The target was TusB, a subunit of a bacterial sulfurtransferase complex: MLVLIKSSPDTDEGRRGLKMARDLSADIVFLQDGVYFALSEMIDGFCGTAYATEEDLALRGLRDRVNGVKVVGWEELVDMMADEEKVIGAI

The starting antibody Fv: VH: QVQLQESGPGLVKPSETLSLTCTVSGGFTEGQLQTWIRQPPGKGLEWIGYIANSSRKYYNPSLKSRVTISVDTSKSQFSLKLSSVTAADTAVYYCATGLQGQRISDDPFRVWGHGTTVTVSS VL: DIQMTQSPSSVSASVGDRVTITCRASQGITSSLAWYQQKPGKAPKLLIYAIDNLESGVPSRFSGSGSGTDFTLTISSLQPEDFATYYCQQGYGVTITFGQGTKVEIK

The site centred on strand residues Y51, K70, V71 and V72, flanked by E54, R63 and D64 and by the acidic D27, E76, D79 and E84. Antibody residues are marked heavy-chain or light-chain, and unmarked residues belong to TusB. Numbering runs sequentially along each chain. Nothing was measured in the lab: every structure and every effect came from prediction.

## Step 1: light-chain S31->M

Light-chain S31, in CDR-L1, only grazed N67. According to the prediction, S31->M made the antibody about as good at holding TusB as before. Methionine also just brushed N67, suggesting a peripheral position. The starting design remained the parent sequence, the base for further mutations.

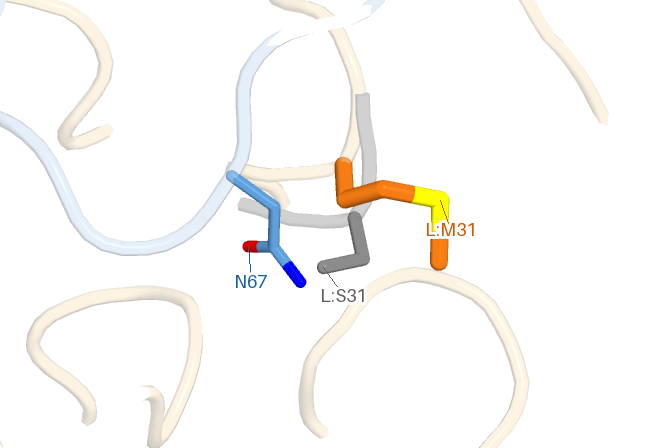
Light-chain S31->M beside N67, with the old side chain gray, the new one orange and the target blue. Here and below, any dashes link polar atoms that lie close in one sampled model; some don't hold up in repeat predictions, and the text doesn't count them.

## Step 2: heavy-chain R56->E, light-chain G28->N

Heavy-chain R56, in CDR-H2, formed salt bridges with D27 and E84, while light-chain G28, in CDR-L1, skimmed R63 and D64. Swapped into the parent sequence, the pair impaired predicted binding and was dropped. The variant could not be placed reliably. Glutamate facing two carboxylates would plausibly be repelled, though neither mutation was tested alone.

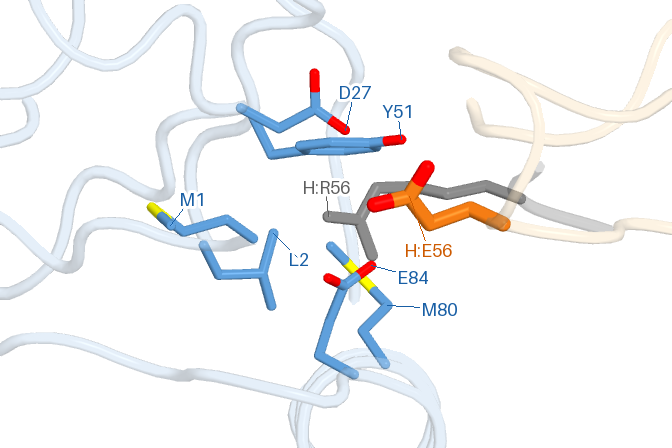
Heavy-chain R56->E with D27, Y51, M80 and E84.

## Step 3: light-chain Y92->W

Light-chain Y92, in CDR-L3, hydrogen-bonded to the side chain and backbone of R63 and rested against V66 and V71. What Y92->W did was boost modelled binding, and it was carried forward. Tryptophan lay against E54, R63 and V71, where its broader ring may have made up for the lost hydrogen bonds in this background.

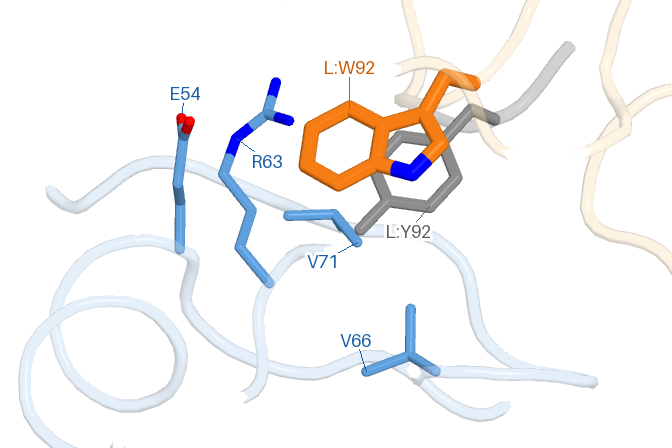
Light-chain Y92->W among E54, R63, V66 and V71.

## Step 4: light-chain T30->I and G93->T

Light-chain T30 leaned on D64, and light-chain G93 scarcely reached K70 and V71. With both mutations made, predicted recognition deteriorated, so the parent sequence stood. The isoleucine contacted R63 and D64, the threonine met V71, and light-chain V94 gained a backbone hydrogen bond with V71. These added contacts did not explain the decline.

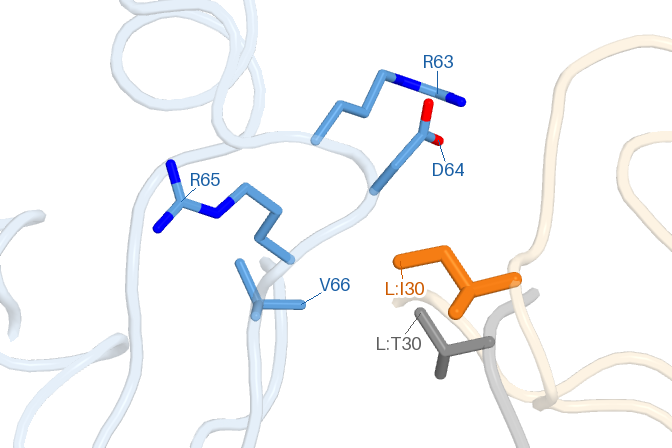
Light-chain T30->I near R63, D64, R65 and V66.

## Step 5: light-chain T30->I and G93->N

The same threonine against D64 and glycine near K70 and V71 were replaced, now with asparagine at light-chain position 93. Introducing the pair raised predicted binding, and both entered the parent sequence. The isoleucine stayed on D64, while the asparagine touched V71 and hydrogen-bonded to E54. Several heavy-chain contacts also shifted. Only the asparagine distinguished this variant from step 4, so its amide reaching E54 was the likely advantage.

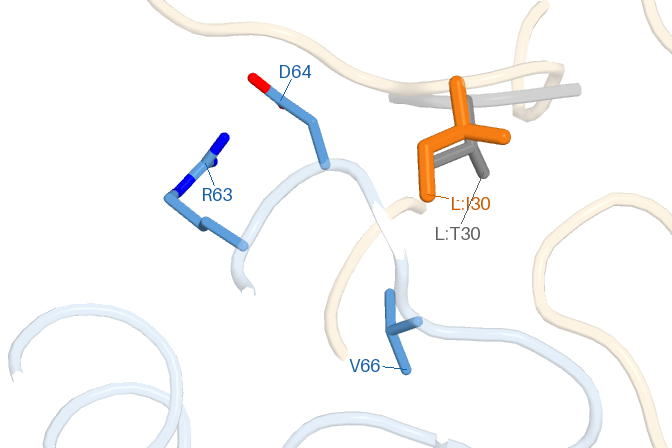
Light-chain T30->I with R63, D64 and V66.

## Step 6: heavy-chain D107->Y, light-chain G28->V and V94->L

Heavy-chain D107, in CDR-H3, formed a salt bridge with K70, and the light-chain G28 backbone hydrogen-bonded to R63. Light-chain V94 paired backbones with V71 and touched V72 and E76. According to the prediction, the trio made the antibody far worse at holding TusB, and it was discarded. No dependable binding geometry emerged. Losing the charge pair or crowding either light-chain loop could have been responsible.

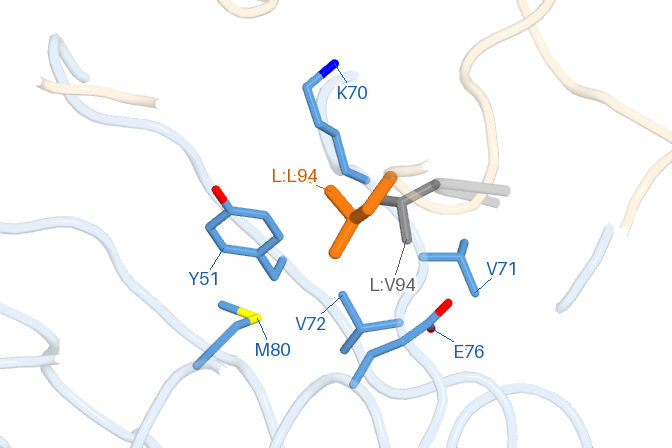
Light-chain V94->L with Y51, V71, V72 and E76.

## Step 7: heavy-chain Q102->M, light-chain G28->E

Heavy-chain Q102, in CDR-H3, lightly touched G68 and V69, and light-chain G28 held R63 through its backbone. Swapped into the parent sequence, these mutations severely impaired computed binding and were not kept. The complex was too uncertain to interpret, although glutamate near D64 might have been unfavorable.

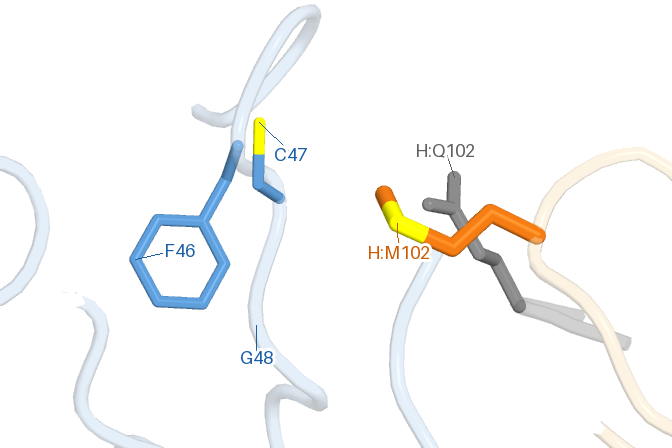
Heavy-chain Q102->M laid onto the parent's pose, near F46, C47 and G48.

## Step 8: heavy-chain Y58->N, G101->A and R103->S

Heavy-chain Y58, in CDR-H2, hydrogen-bonded to Y51 and contacted E76. The heavy-chain G101 backbone bonded to K70, and heavy-chain R103 skimmed N67, G68 and K70. What these mutations did was sharply reduce predicted binding, leaving the parent sequence in place. With no trustworthy pose, the lost aromatic ring could not be weighed against an altered CDR-H3 shape.

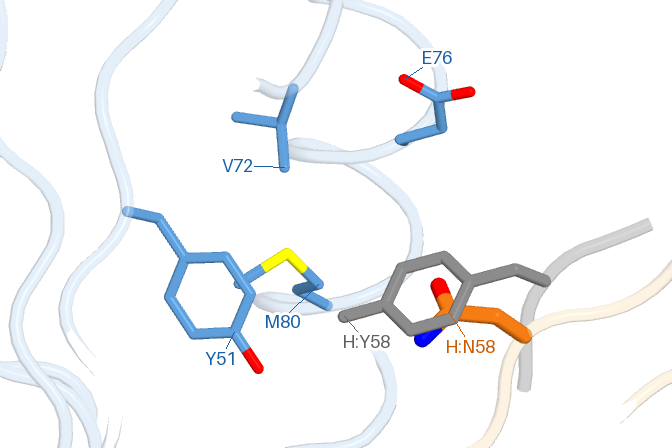
Heavy-chain Y58->N with Y51, V72, E76 and M80.

## Step 9: heavy-chain R56->K, light-chain W92->Y

Heavy-chain R56 bridged D27 and E84, hydrogen-bonded to Y51 and touched M80. Light-chain W92 lay against E54, R63, V66 and V71. Once both were replaced, modelled recognition deteriorated greatly, and neither change was retained. The antibody's placement was unresolved. Lysine keeps the charge but may span two carboxylates less well than arginine, and the tyrosine also undid step 3.

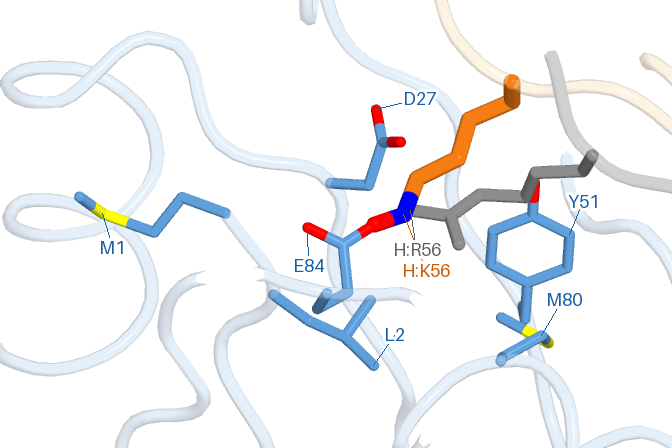
Heavy-chain R56->K with D27, Y51, M80 and E84.

## Step 10: heavy-chain Y58->F

Heavy-chain Y58 hydrogen-bonded to Y51 and rested on E76, and this mutation removed only its hydroxyl. Introducing Y58->F raised predicted binding greatly, giving a new parent sequence. Phenylalanine nestled against Y51, V72, E76 and M80, while heavy-chain R56 lost contact with Y51. This largely hydrophobic patch apparently suited a nonpolar ring better than a hydrogen-bonding one.

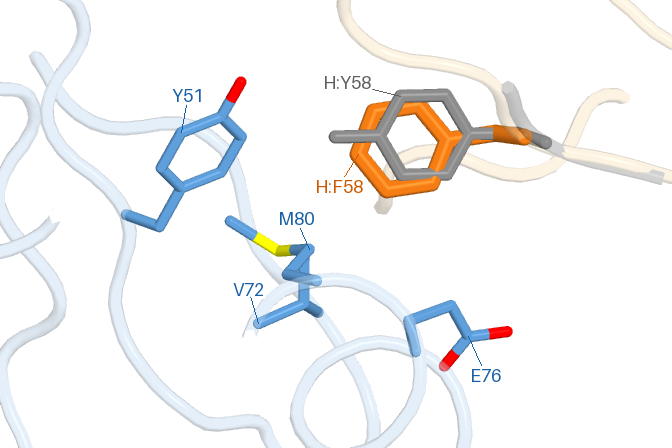
Heavy-chain Y58->F among Y51, V72, E76 and M80.

## Step 11: light-chain N93->T

Light-chain N93 hydrogen-bonded to E54 and touched V71. According to the prediction, N93->T made the antibody worse at holding TusB, so asparagine stayed. Threonine kept only the V71 contact, and light-chain W92 lost both V66 and a hydrogen bond it had acquired to the R63 backbone. As in step 4, the shorter, branched side chain seemed unable to engage E54.

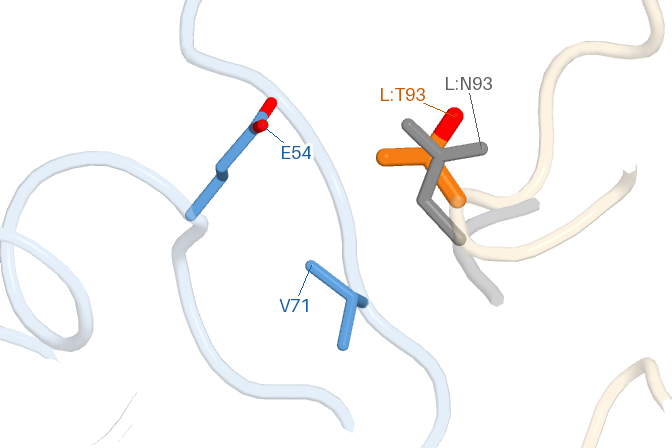
Light-chain N93->T beside E54 and V71.

## Step 12: heavy-chain R56->Y and D107->S, light-chain I30->K

Heavy-chain R56 paired with D27 and E84, heavy-chain D107 paired with K70, and light-chain I30 leaned on D64. Swapped into the parent sequence, the three mutations badly impaired predicted binding and were set aside. No reliable arrangement was found, possibly because salt bridges were removed from two loops at once.

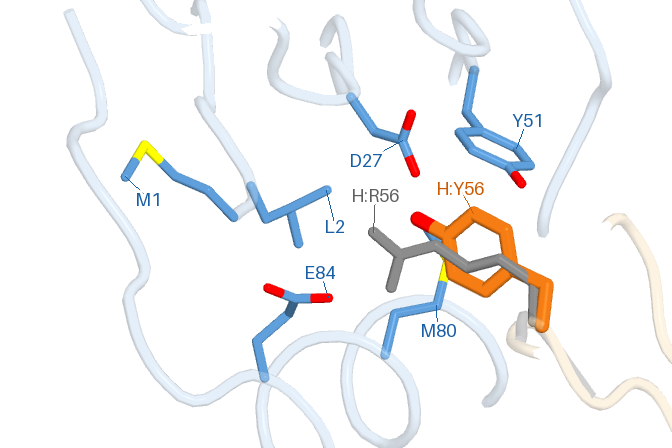
Heavy-chain R56->Y laid onto the parent's pose, with D27, M80 and E84.

## Step 13: light-chain Q27->Y

Light-chain Q27, in CDR-L1, lay along R63 and hydrogen-bonded to it. What Q27->Y did was reduce computed binding, and it was dropped. Tyrosine still touched R63 but bonded to E54 instead, and light-chain W92 lost its bond to the R63 backbone. The bulky ring may have disturbed its neighbor's fit.

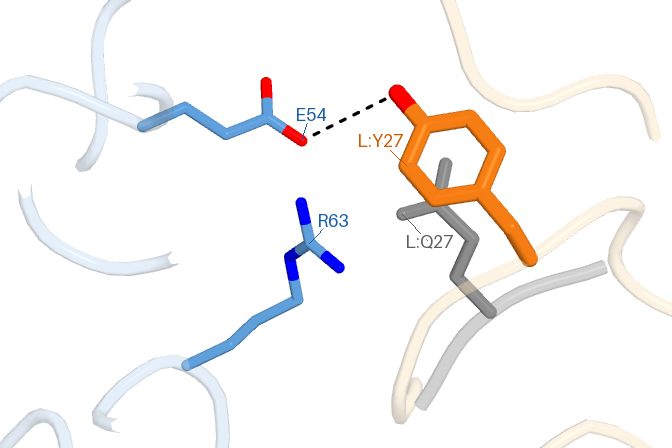
Light-chain Q27->Y beside E54 and R63.

## Step 14: heavy-chain R56->V

Heavy-chain R56 bridged D27 and E84 and rested on M80. With valine there, predicted recognition deteriorated steeply, so arginine stayed. Valine preserved the M80 contact but neither salt bridge, and light-chain hydrogen bonds to E54 and R63 also disappeared. A new salt bridge from heavy-chain K57 to D83 did not compensate. This single mutation gave the clearest indication that the acidic pair favored arginine's reach and charge.

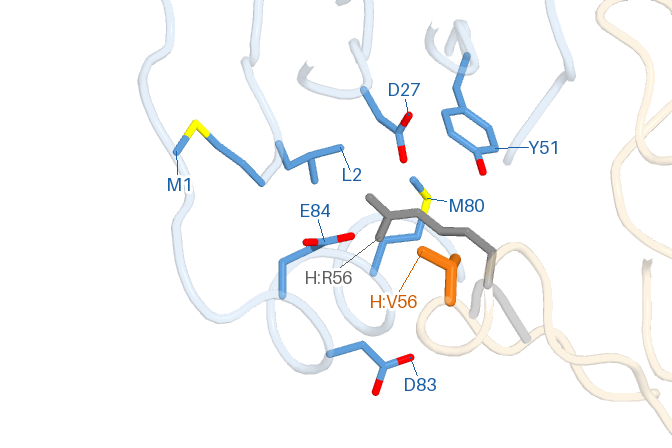
Heavy-chain R56->V with D27, M80, D83 and E84.

## Step 15: light-chain Q27->H and G28->M

Both residues hydrogen-bonded to R63, the glycine through its backbone. Introducing the pair lowered modelled binding drastically, and the parent sequence was unchanged. Methionine kept the backbone bond, but histidine merely rested on R63. Light-chain W92 lost its R63 backbone bond and V66 contact, and heavy-chain F58 lost V72. Added bulk may have shifted the interface.

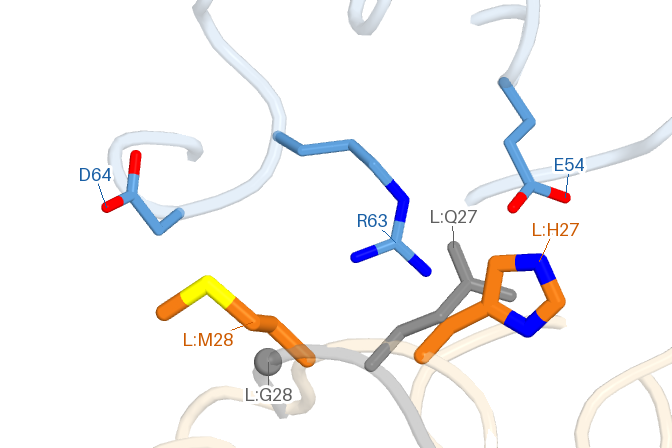
Light-chain Q27->H and G28->M with E54, R63 and D64.

## Step 16: heavy-chain N53->R, light-chain W92->Y and N93->T

Heavy-chain N53, in CDR-H2, grazed T49. Light-chain W92 contacted E54, R63, V66 and V71, and light-chain N93 bonded to E54. According to the prediction, the trio made the antibody better at holding TusB, and it became the parent sequence.

The arginine still only grazed T49, the tyrosine kept the R63 backbone bond but not V66, and the threonine touched only V71. Elsewhere, heavy-chain S54 gained a hydrogen bond to D27, and light-chain V94 and T95 gained contacts with Y51 and E76, respectively. Both light-chain residues had fared worse in earlier comparisons, so the gain probably depended on context, and no single mutation could be credited.

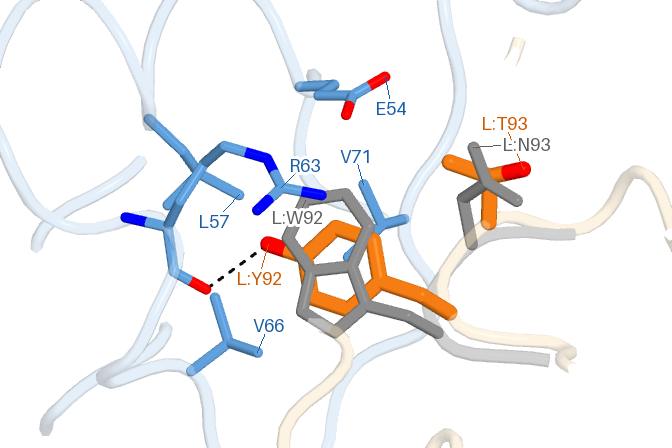
Light-chain W92->Y and N93->T with E54, L57, R63, V66 and V71.

## Step 17: heavy-chain R53->P and S54->L, light-chain Y92->R

Heavy-chain R53 skimmed T49, heavy-chain S54 bonded to D27, and light-chain Y92 lay against E54, R63 and V71. Swapped into the parent sequence, the mutations strongly impaired predicted binding and were discarded. Proline brushed D27, and leucine touched A26 and D27 without a hydrogen bond. The new arginine bonded to the target backbone at R63, V66 and V69 but sat near the positive charge of R63. Repulsion or a distorted CDR-H2 could have explained the loss.

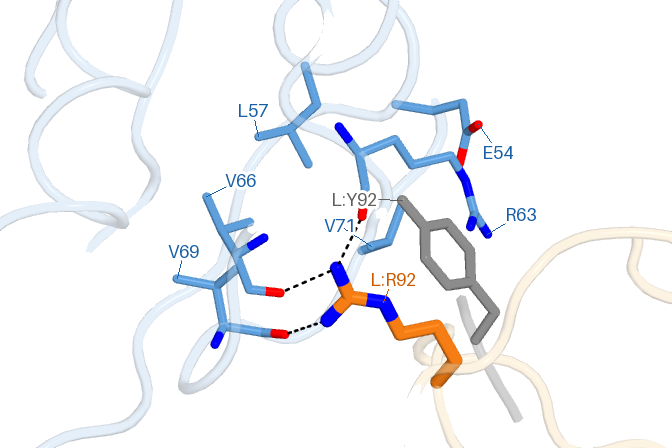
Light-chain Y92->R with E54, R63, V66, V69 and V71.

## Step 18: light-chain T95->K

Light-chain T95, in CDR-L3, rested on E76. What T95->K did, basically, was leave predicted binding as it was, so it was not adopted. Lysine added a salt bridge to E76, but light-chain V94 lost contact with Y51 and E76, perhaps cancelling the benefit.

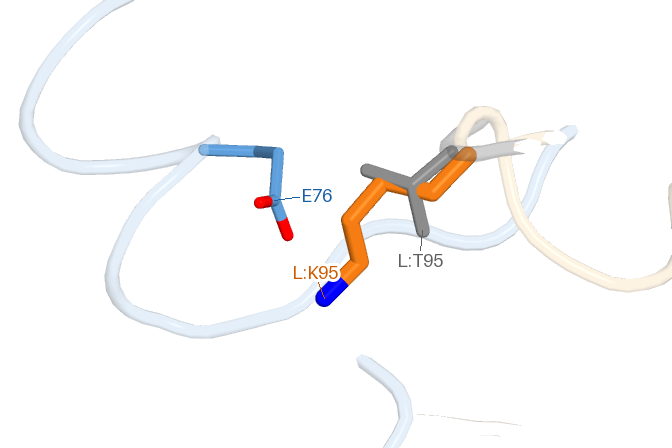
Light-chain T95->K beside E76.

## The final design and what TusB favored

The best design came from step 16 and was predicted to bind far better than the start. It carried heavy-chain N53->R and Y58->F and light-chain T30->I and G93->T.

Its sequence: VH: QVQLQESGPGLVKPSETLSLTCTVSGGFTEGQLQTWIRQPPGKGLEWIGYIARSSRKFYNPSLKSRVTISVDTSKSQFSLKLSSVTAADTAVYYCATGLQGQRISDDPFRVWGHGTTVTVSS VL: DIQMTQSPSSVSASVGDRVTITCRASQGIISSLAWYQQKPGKAPKLLIYAIDNLESGVPSRFSGSGSGTDFTLTISSLQPEDFATYYCQQGYTVTITFGQGTKVEIK

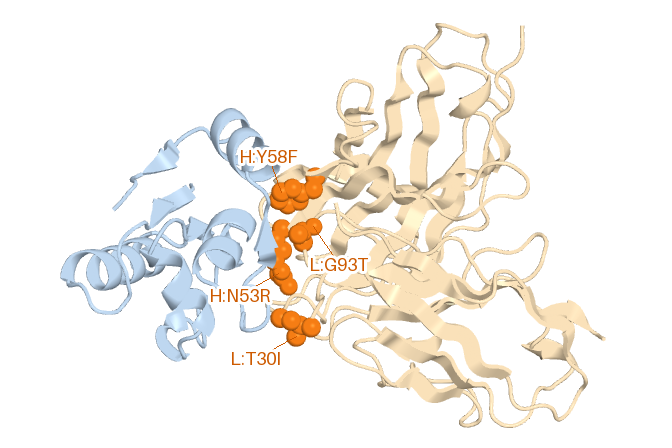
The final complex, with TusB pale blue, the antibody pale orange and side chains differing from the start as orange spheres.

The predictions most clearly favored arginine at heavy-chain position 56, bridging D27 and E84, and phenylalanine at heavy-chain position 58, against Y51 and M80. They also favored an aromatic ring at light-chain position 92, between E54, R63 and V71. Tryptophan there and asparagine at light-chain position 93 won their direct comparisons, yet tyrosine and threonine served in the best combination. Light-chain V94 paired backbones with V71, and heavy-chain CDR-H3 held K70 through backbone hydrogen bonds and the acidic heavy-chain D107.

The predictions disfavored replacing heavy-chain R56 or putting a ring at light-chain position 27. Variants that replaced light-chain G28 or heavy-chain D107, or put arginine at light-chain position 92, also fared poorly, though always alongside other mutations. An extra salt bridge to E76 brought no predicted gain.